# Designing a minibinder for a Flavobacteriales thioesterase

The target is a thioesterase from Flavobacteriales.

Target sequence: MKKFEKTFFASWTDLDPNWHVANHNYIKYAADTRVSFFSVIMLDKDKFEDLQIGPVLFYEHMHYYREILMGVEFNVNIEIDGYSEDGKFFSMFQNFYDNQGNHLAHLDLAFGIIDRRTRKLTSMPDTSFEILKKAPKSKTFKILRKEDMRKHGKFPEKNNRQ

Starting minibinder: SYIILVQIDDNDYVAYEVEFDDDGYITLKPLMFVSDDDEEFEKLKEEADEGDVEIIDLDEFLELLD

A model of the two together, with the target as the first chain:
């Protein structure tokens, strides 16, 4: 697999009051691209249901570089930034580009897989994991340890009691 | 919005921010992964004991996703 990406068009229903794609829709486009990727690695919705497993996101960090205007065609890719040897922890980049190659946004995310029967983290099924290992890798790719999932442990403070 | 701490393994948790969308449905924003040996976990545990953060198990979390 030399690259993986999905193409989108910004429609008027995706825009904010300033006629730009609203920030929450970036997350939606990225998630849509990941659903397509999971299908390619033989881990679609039906497979998740049959195995009684599901993905869980640990964090998502989005960086916005340029707005996306109505009618603009853009693509969202996937690059594997890391996985653990046991197939329990994954990190991935998703980059947004327009047709001129301008970098629109960058998403840094991490995830694992929950076994709904045991209620614990589980390994990605071997067939899917072997296909994922052949997916495009980032320039910063590394074999992950659990400690690597903590790099984005910033937490908003809430003042519920003052 | 408010924060939930979801246990996803014996020693592992994910913190989510719970937001309500315009239609009143729940949206969950993943904030961080934390283990029970982290200094951050002790802070979250104290907030949960004070009622500022809610700790839920995976079954409760999956019910929120319906």
């Amino acid at each position: 697999m030399k690259k993986f990406e999905k193409t989108f068009f910004a429609s008027w229903t995706d825009l904010d009051p300033n006629w730009h794609v609203a920030n929450h829709n970036y997350i939606k486009y990225a998630a849509d691209t990941r659903v397509s990727f999971f299908s390619v690695i033989m881990l679609d919705k039906d497979k998740f249901e049959d195995l009684q497993i599901g993905p869980v996101l640990f964090y998502e960090h989005m960086h916005y570089y340029r707005e996306i205007l109505m009618g603009v065609e853009f693509n969202v890719n996937i690059e594997i930034d890391g996985y653990s040897e046991d197939g329990k922890f994954f990190s991935m980049f998703q980059n947004f580009y327009d047709n001129q190659g301008n970098h629109l946004a960058h998403l840094d995310l991490a995830f694992g897989i929950i076994d709904r029967r045991t209620r614990k983290l589980t390994s990605m099924p071997d067939t899917s994991f072997e296909i994922l290992k052949k997916a495009p890798k980032s320039k910063t790719f590394k074999i992950l340890r659990k400690e690597d999932m903590r790099k984005h442990g910033k937490f908003p403070e809430k003042n519920n009691r003052q | 919005s408010y924060i939930i701490l979801v246990q996803i393994d014996d020693n592992d948790y994910v913190a989510y921010e719970v937001e309500f969308d315009d239609d009143g449905y729940i949206t969950l924003k993943p904030l961080m992964f934390v283990s029970d040996d982290d200094e951050e976990f002790e802070k979250l545990k104290e907030e949960a004991d004070e009622g500022d953060v809610e700790i839920i198990d995976l079954d409760e979390f999956l019910e929120l996703l319906d």

All structures and outcomes here are model predictions, and none comes from an experiment.

## The third strand, second helix and nearby loops

The first step pairs D10->E with F33->M. Binder D10 forms a salt bridge with target K120, while F33, on the third strand, nestles among target F58, F89, K146 and M149. Against the starting design, the pair leaves predicted affinity about level. The binder adopts a different pose, however, in which neither new residue holds a steady contact, so the tie says little about what the original pose tolerates. The starting sequence remains the working design.

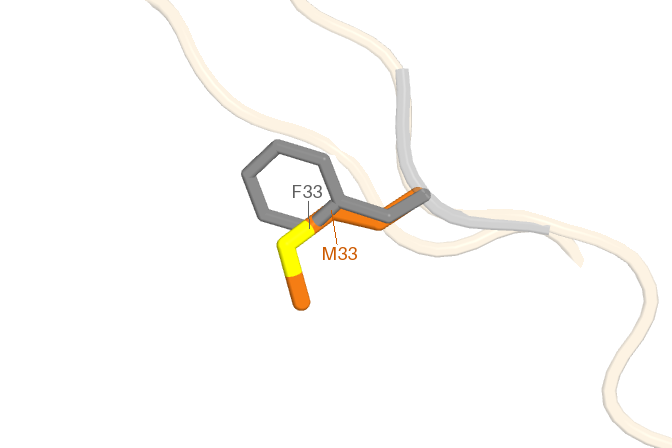
F33->M with the old binder overlaid on the new pose, old side chain gray and new orange; no target residue, otherwise blue, is near enough to draw. Here and below, any dashes link polar atoms that lie close in one sampled model; the description keeps to bonds found in a majority of the models.

Next come S35->K and L62->N. Binder S35 hydrogen-bonds to target R150, and L62, on the second helix, rests against target R116. The predicted verdict is a setback, with no reliable pose. Lysine could repel R150, and asparagine offers less greasy surface to the arginine's long stem, but the two effects cannot be separated.

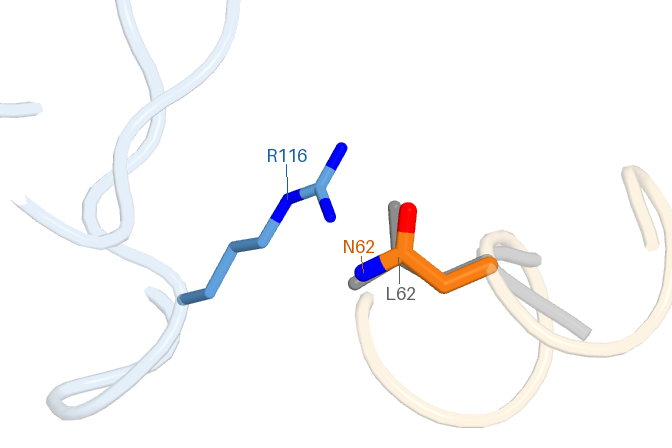
L62->N, overlaid on the earlier pose beside target R116.

L62->R changes that same neighbor of target R116 alone. With this mutation, the complex is predicted to form less readily, and the binder's placement becomes uncertain. Facing positive charges may contribute, though the simplest reading of both substitutions is that this position prefers a hydrophobic side chain.

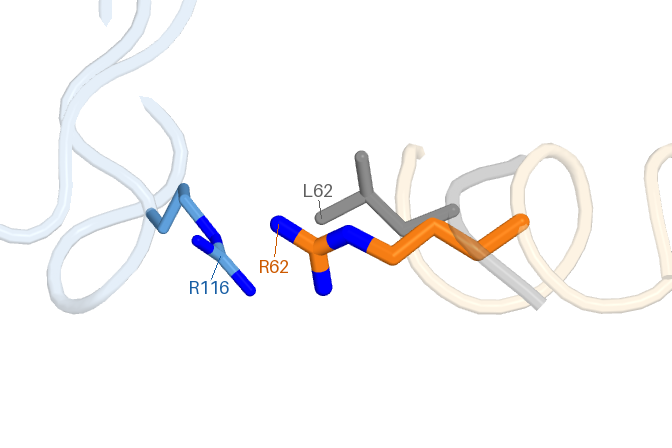
L62->R beside target R116.

## The loops and the sheet

D38->E lengthens a binder loop residue that lies against target R150 and forms a salt bridge with it. Relative to the working design, predicted affinity falls, and no dependable pose emerges. Since the charge is unchanged, aspartate's shorter reach or its fit in the loop probably matters.

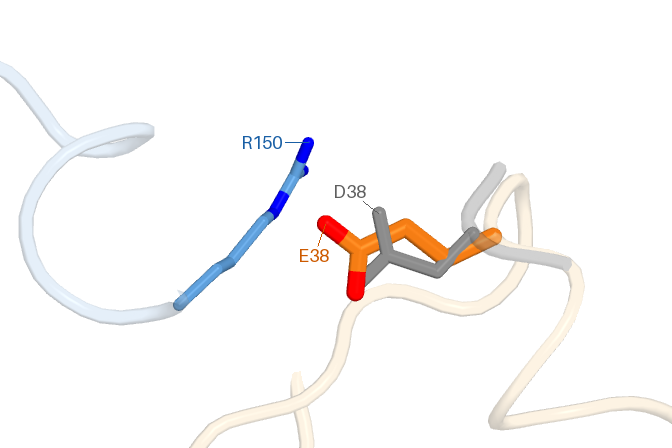
D38->E, overlaid on the earlier pose with target R150.

G51->R alters a binder loop position with no steady target contact. The computed result is a setback, again without a clear pose. No lost contact explains it. The loop may need glycine's backbone freedom, or arginine may sit poorly near target K158 and R161.

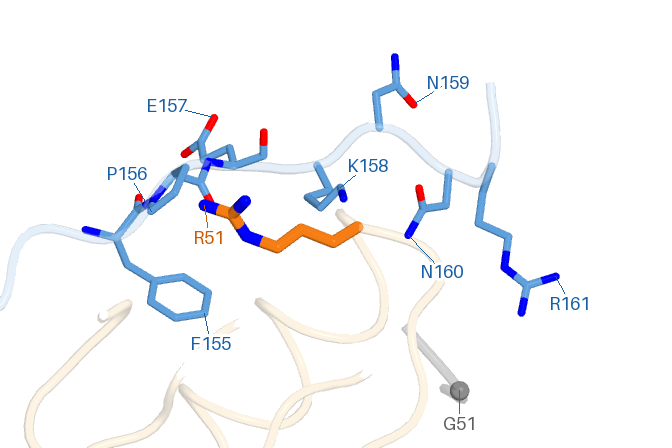
G51->R, overlaid on the earlier pose near target F155 through R161.

D9->Q removes a charge from the binder's first strand, where the aspartate leans on target K120. The complex is expected to form less readily, and the model cannot settle on a pose. Even without a salt bridge, a negative charge may be useful beside that lysine.

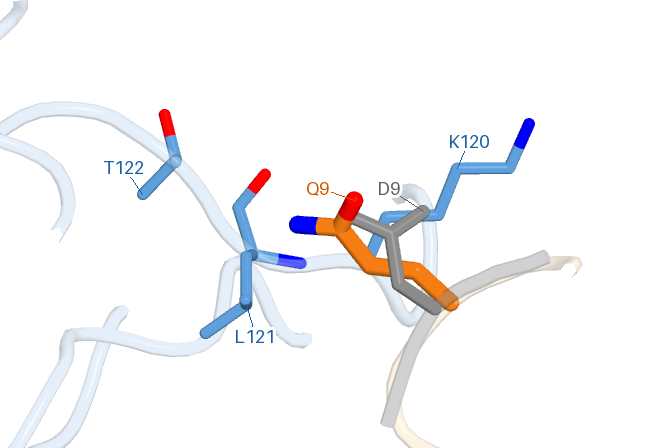
D9->Q, overlaid on the earlier pose with target K120, L121 and T122.

The next step combines Y16->F and F33->P. Binder Y16 hydrogen-bonds to the backbone of target L57, and F33 occupies the patch around target F58 and F89. Predicted affinity drops below the baseline, leaving no trustworthy pose. Phenylalanine lacks the tyrosine's hydroxyl, while proline removes an aromatic ring and tends to disrupt strands. Either could be responsible.

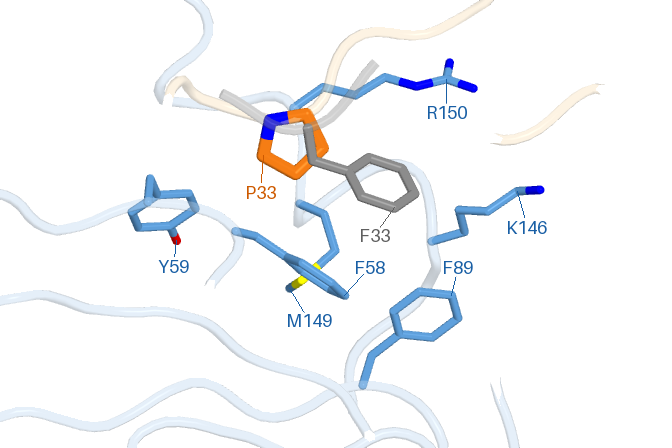
F33->P, overlaid on the earlier pose with target F58, Y59, F89, K146, M149 and R150.

L31->I reshapes a residue on the binder's third strand that touches target P156. The prediction is a setback, with the pose unresolved. The two side chains are equally large and similarly greasy, so isoleucine's branch close to the backbone may be the problem. Like the preceding mutations, it is left behind.

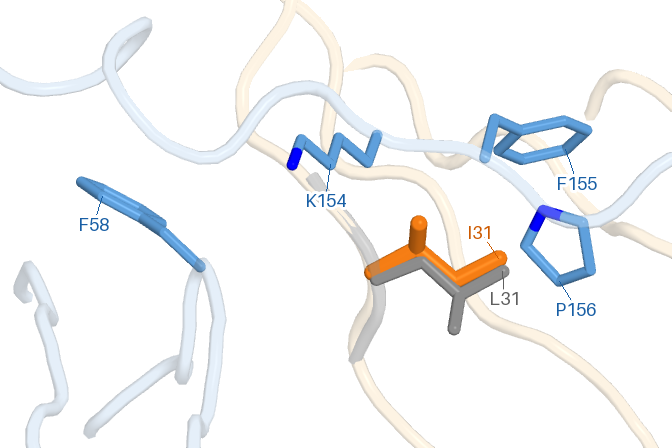
L31->I, overlaid on the earlier pose with target F58, K154, F155 and P156.

## The first helix and the first two strands

E47->L replaces a glutamate on the binder's first helix that has no steady target contact. With leucine here, the complex is predicted to form more readily. L47 settles against target P156 and K158, and binder E50 gains a salt bridge to K158. A hydrophobic side chain likely suits the proline ring and the lysine's carbon stem. This becomes the working design.

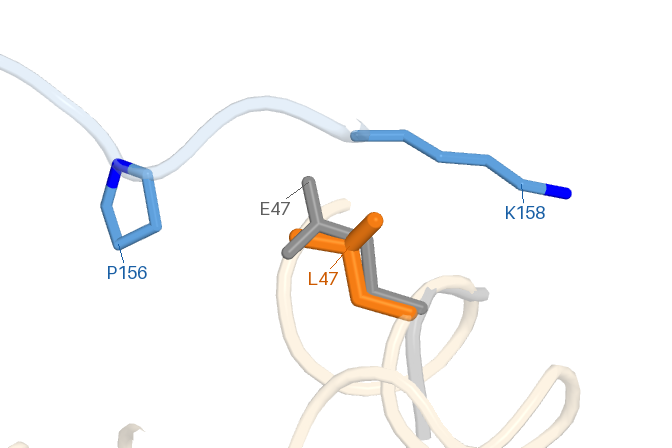
E47->L with target P156 and K158.

V18->A trims a residue on the binder's second strand that makes no lasting contact with the target. Compared with the working design, it lowers predicted affinity. Alanine makes no contact either, so the interface offers no explanation. Valine favors strands and may help support the binder's fold, and it stays.

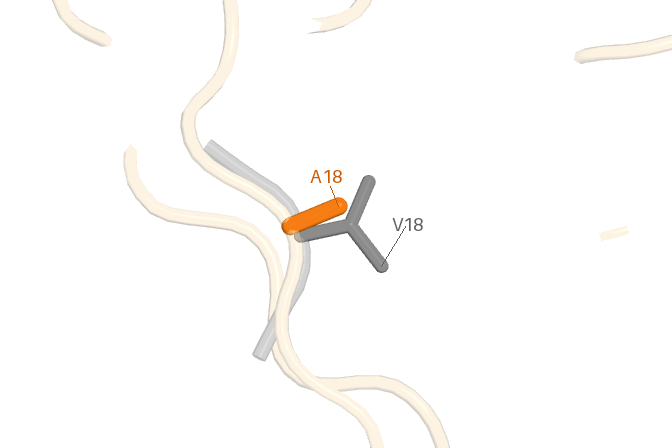
V18->A, with no target residue near enough to draw.

D9->G strips the side chain from a binder residue that now touches target K120 and L121. The modelled outcome is a large setback, with no convincing pose. Like glutamine earlier, glycine gives up the negative charge. It may also loosen the backbone next to binder I8, which hydrogen-bonds to the backbone of target L121 in the starting design. Aspartate is kept.

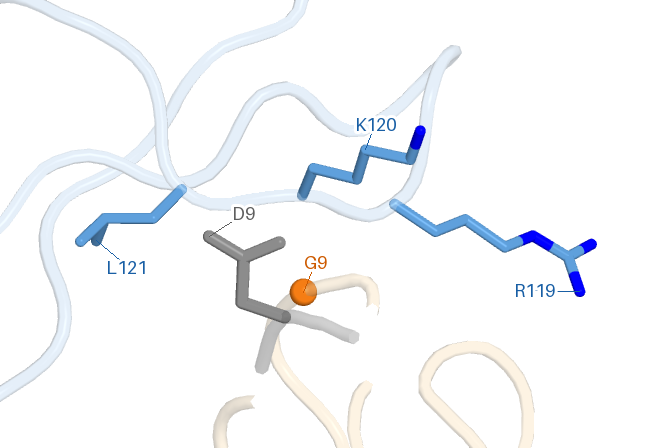
D9->G with target R119, K120 and L121.

## Along the two helices

L58->P changes a residue at the start of the binder's second helix, in contact with target I114 and R119. The complex is expected to form more readily. P58 keeps only the R119 contact, but elsewhere binder F61 meets target V56, D12 meets target K146, and D66 forms a salt bridge with target R116. Binder D9 loses target K120, and E50 loses its bridge to target K158. Proline is often comfortable in a helix's first turn and may seat this one better. It joins the working design.

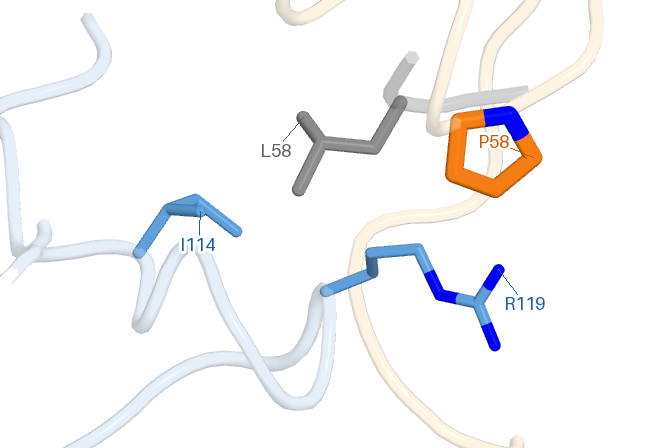
L58->P with target I114 and R119.

D57->Q alters the binder loop residue just before that proline, which has no steady target contact. Predicted affinity falls from the new baseline. Q57 only grazes target R119. Binder Y16 and L44 gain contacts with target V56 and P156, respectively, while I8 loses its packing on target L121 and P30 on target F58. Aspartate may cap the helix or complement the nearby arginine, and it is retained.

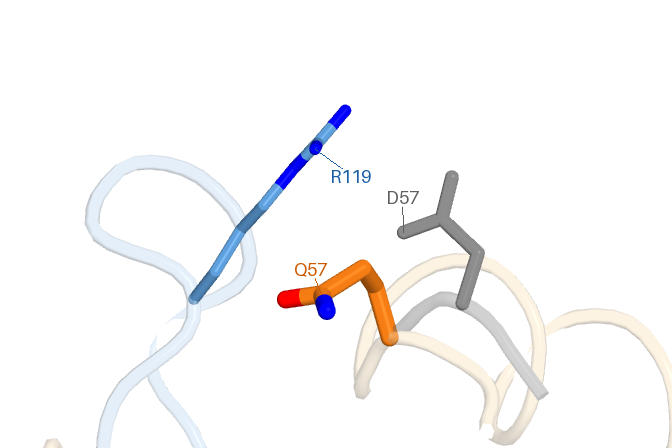
D57->Q beside target R119.

E40->Q neutralizes a residue on the binder's first helix that lies against target H152 and F155. The computed verdict is a setback. Q40 keeps both contacts, and binder L44 even gains one with target P156, so the contacts do not explain the loss. The negative charge may suit a target loop rich in basic residues, and E40 stays.

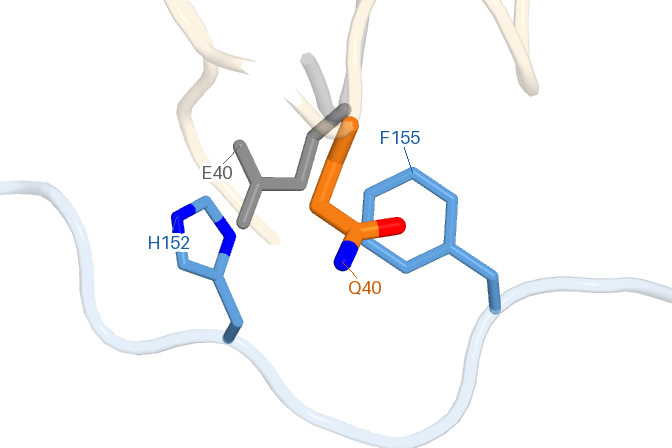
E40->Q with target H152 and F155.

F20->Y and L47->M arrive together. Binder F20, on the second strand, has no steady target contact, while L47 now rests on target F155 and P156. With both mutations, the complex is predicted to form more readily. Y20 stays off the interface, M47 keeps the leucine's partners, and binder M32 picks up target H152. Methionine fits the apparent hydrophobic preference at position 47, though neither mutation can be credited alone. Both are carried forward.

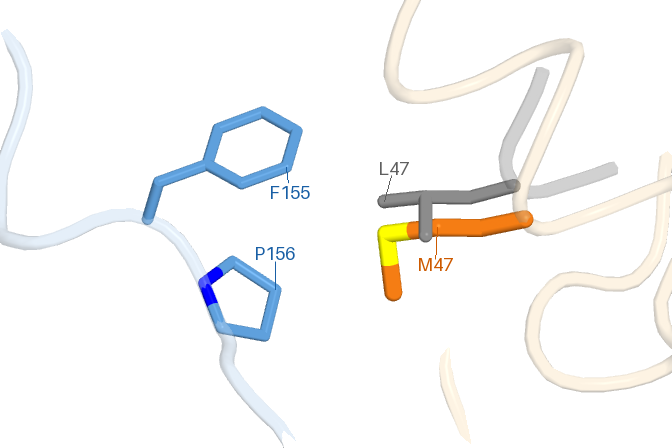
L47->M with target F155 and P156.

## The second helix and the loop after the sheet

D37->E is paired with P58->Q. Binder D37 forms a salt bridge with target R150, and P58 touches target R119. Against the working design, predicted affinity drops sharply. E37 loses the bridge, while Q58 still touches R119 and adds a hydrogen bond to its backbone. Other contacts appear, including binder E50's bridge to target K158, but binder M32 and E40 leave target H152, and L62 leaves target I114. The lost bridge, the lost rigidity of proline or both could be to blame. Neither mutation is kept.

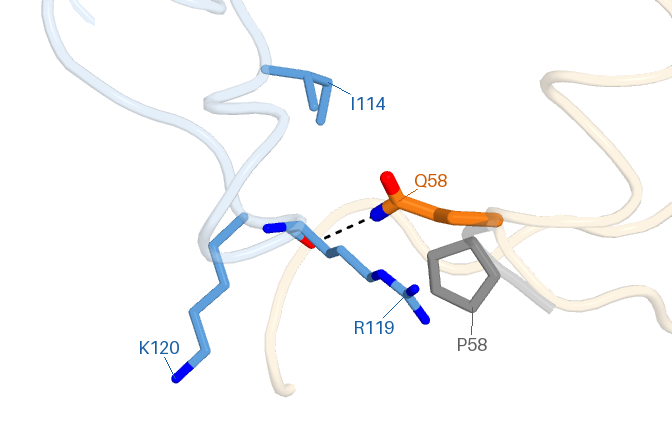
P58->Q with target I114, R119 and K120.

Another step pairs D36->T with F61->L. Binder D36 is a loop residue without a steady target contact, and F61 sits against target V56. The predicted result is an improvement. T36 remains out of contact, and L61 still meets V56. Binder L31 gains a backbone hydrogen bond with target K154, and both L31 and L44 reach target P156. In exchange, binder I8, M32 and D38 lose their packing on target L121, H152 and R150, respectively. The smaller leucine may let the binder settle differently, but the threonine could matter too. Both are kept.

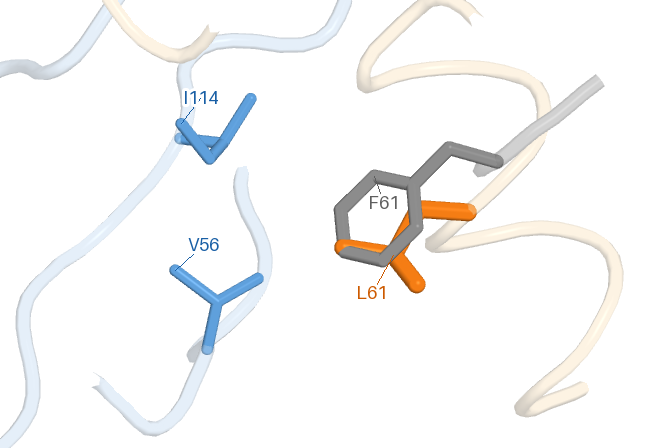
F61->L with target V56 and I114.

## What this target wants

The best design carries F20->Y, D36->T, E47->M, L58->P and F61->L. It is predicted to bind far better than the start, with a confidently modelled interface.

Final sequence: SYIILVQIDDNDYVAYEVEYDDDGYITLKPLMFVSTDDEEFEKLKEMADEGDVEIIDPDELLELLD

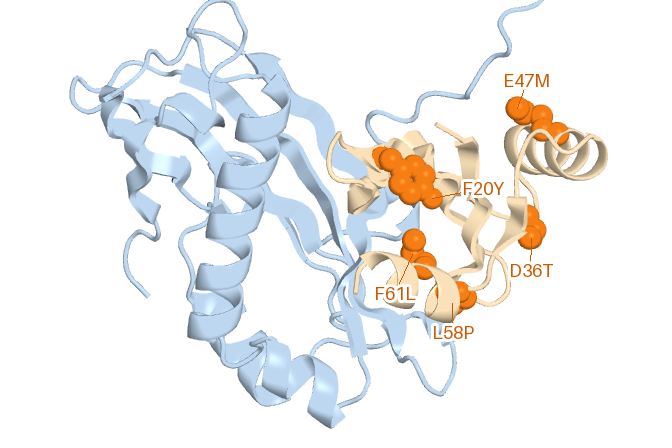
The final complex, with the target pale blue, the binder pale orange and side chains that differ from the start as orange spheres.

The predictions favor a hydrophobic center. Binder I8, V14, P30 and F33 gather around target F58, while binder I8, Y16 and L31 hydrogen-bond to the backbone of target L121, L57 and K154, respectively. Several of these residues were never varied alone, so their case rests on the modelled structure.

On one flank, target F155 and P156 appear to want nonpolar partners: leucine at binder positions 31 and 44, and leucine or methionine at 47. On the other, the predictions favor proline at binder position 58 and hydrophobic side chains at 61 and 62, covering target V56, I114 and the stems of R116 and R119.

Around the rim, the favored side chains are acidic. Binder D10 pairs with target K120, D12 with K146, D38 with R150, D52 with K158, D57 with R119, and D59 and D66 with R116.

The predictions argue against neutralizing binder D9, E40 or D57, placing arginine at 51 or 62, or shrinking V18. Even conservative swaps deserve caution, since D38->E and L31->I each weaken predicted binding on their own.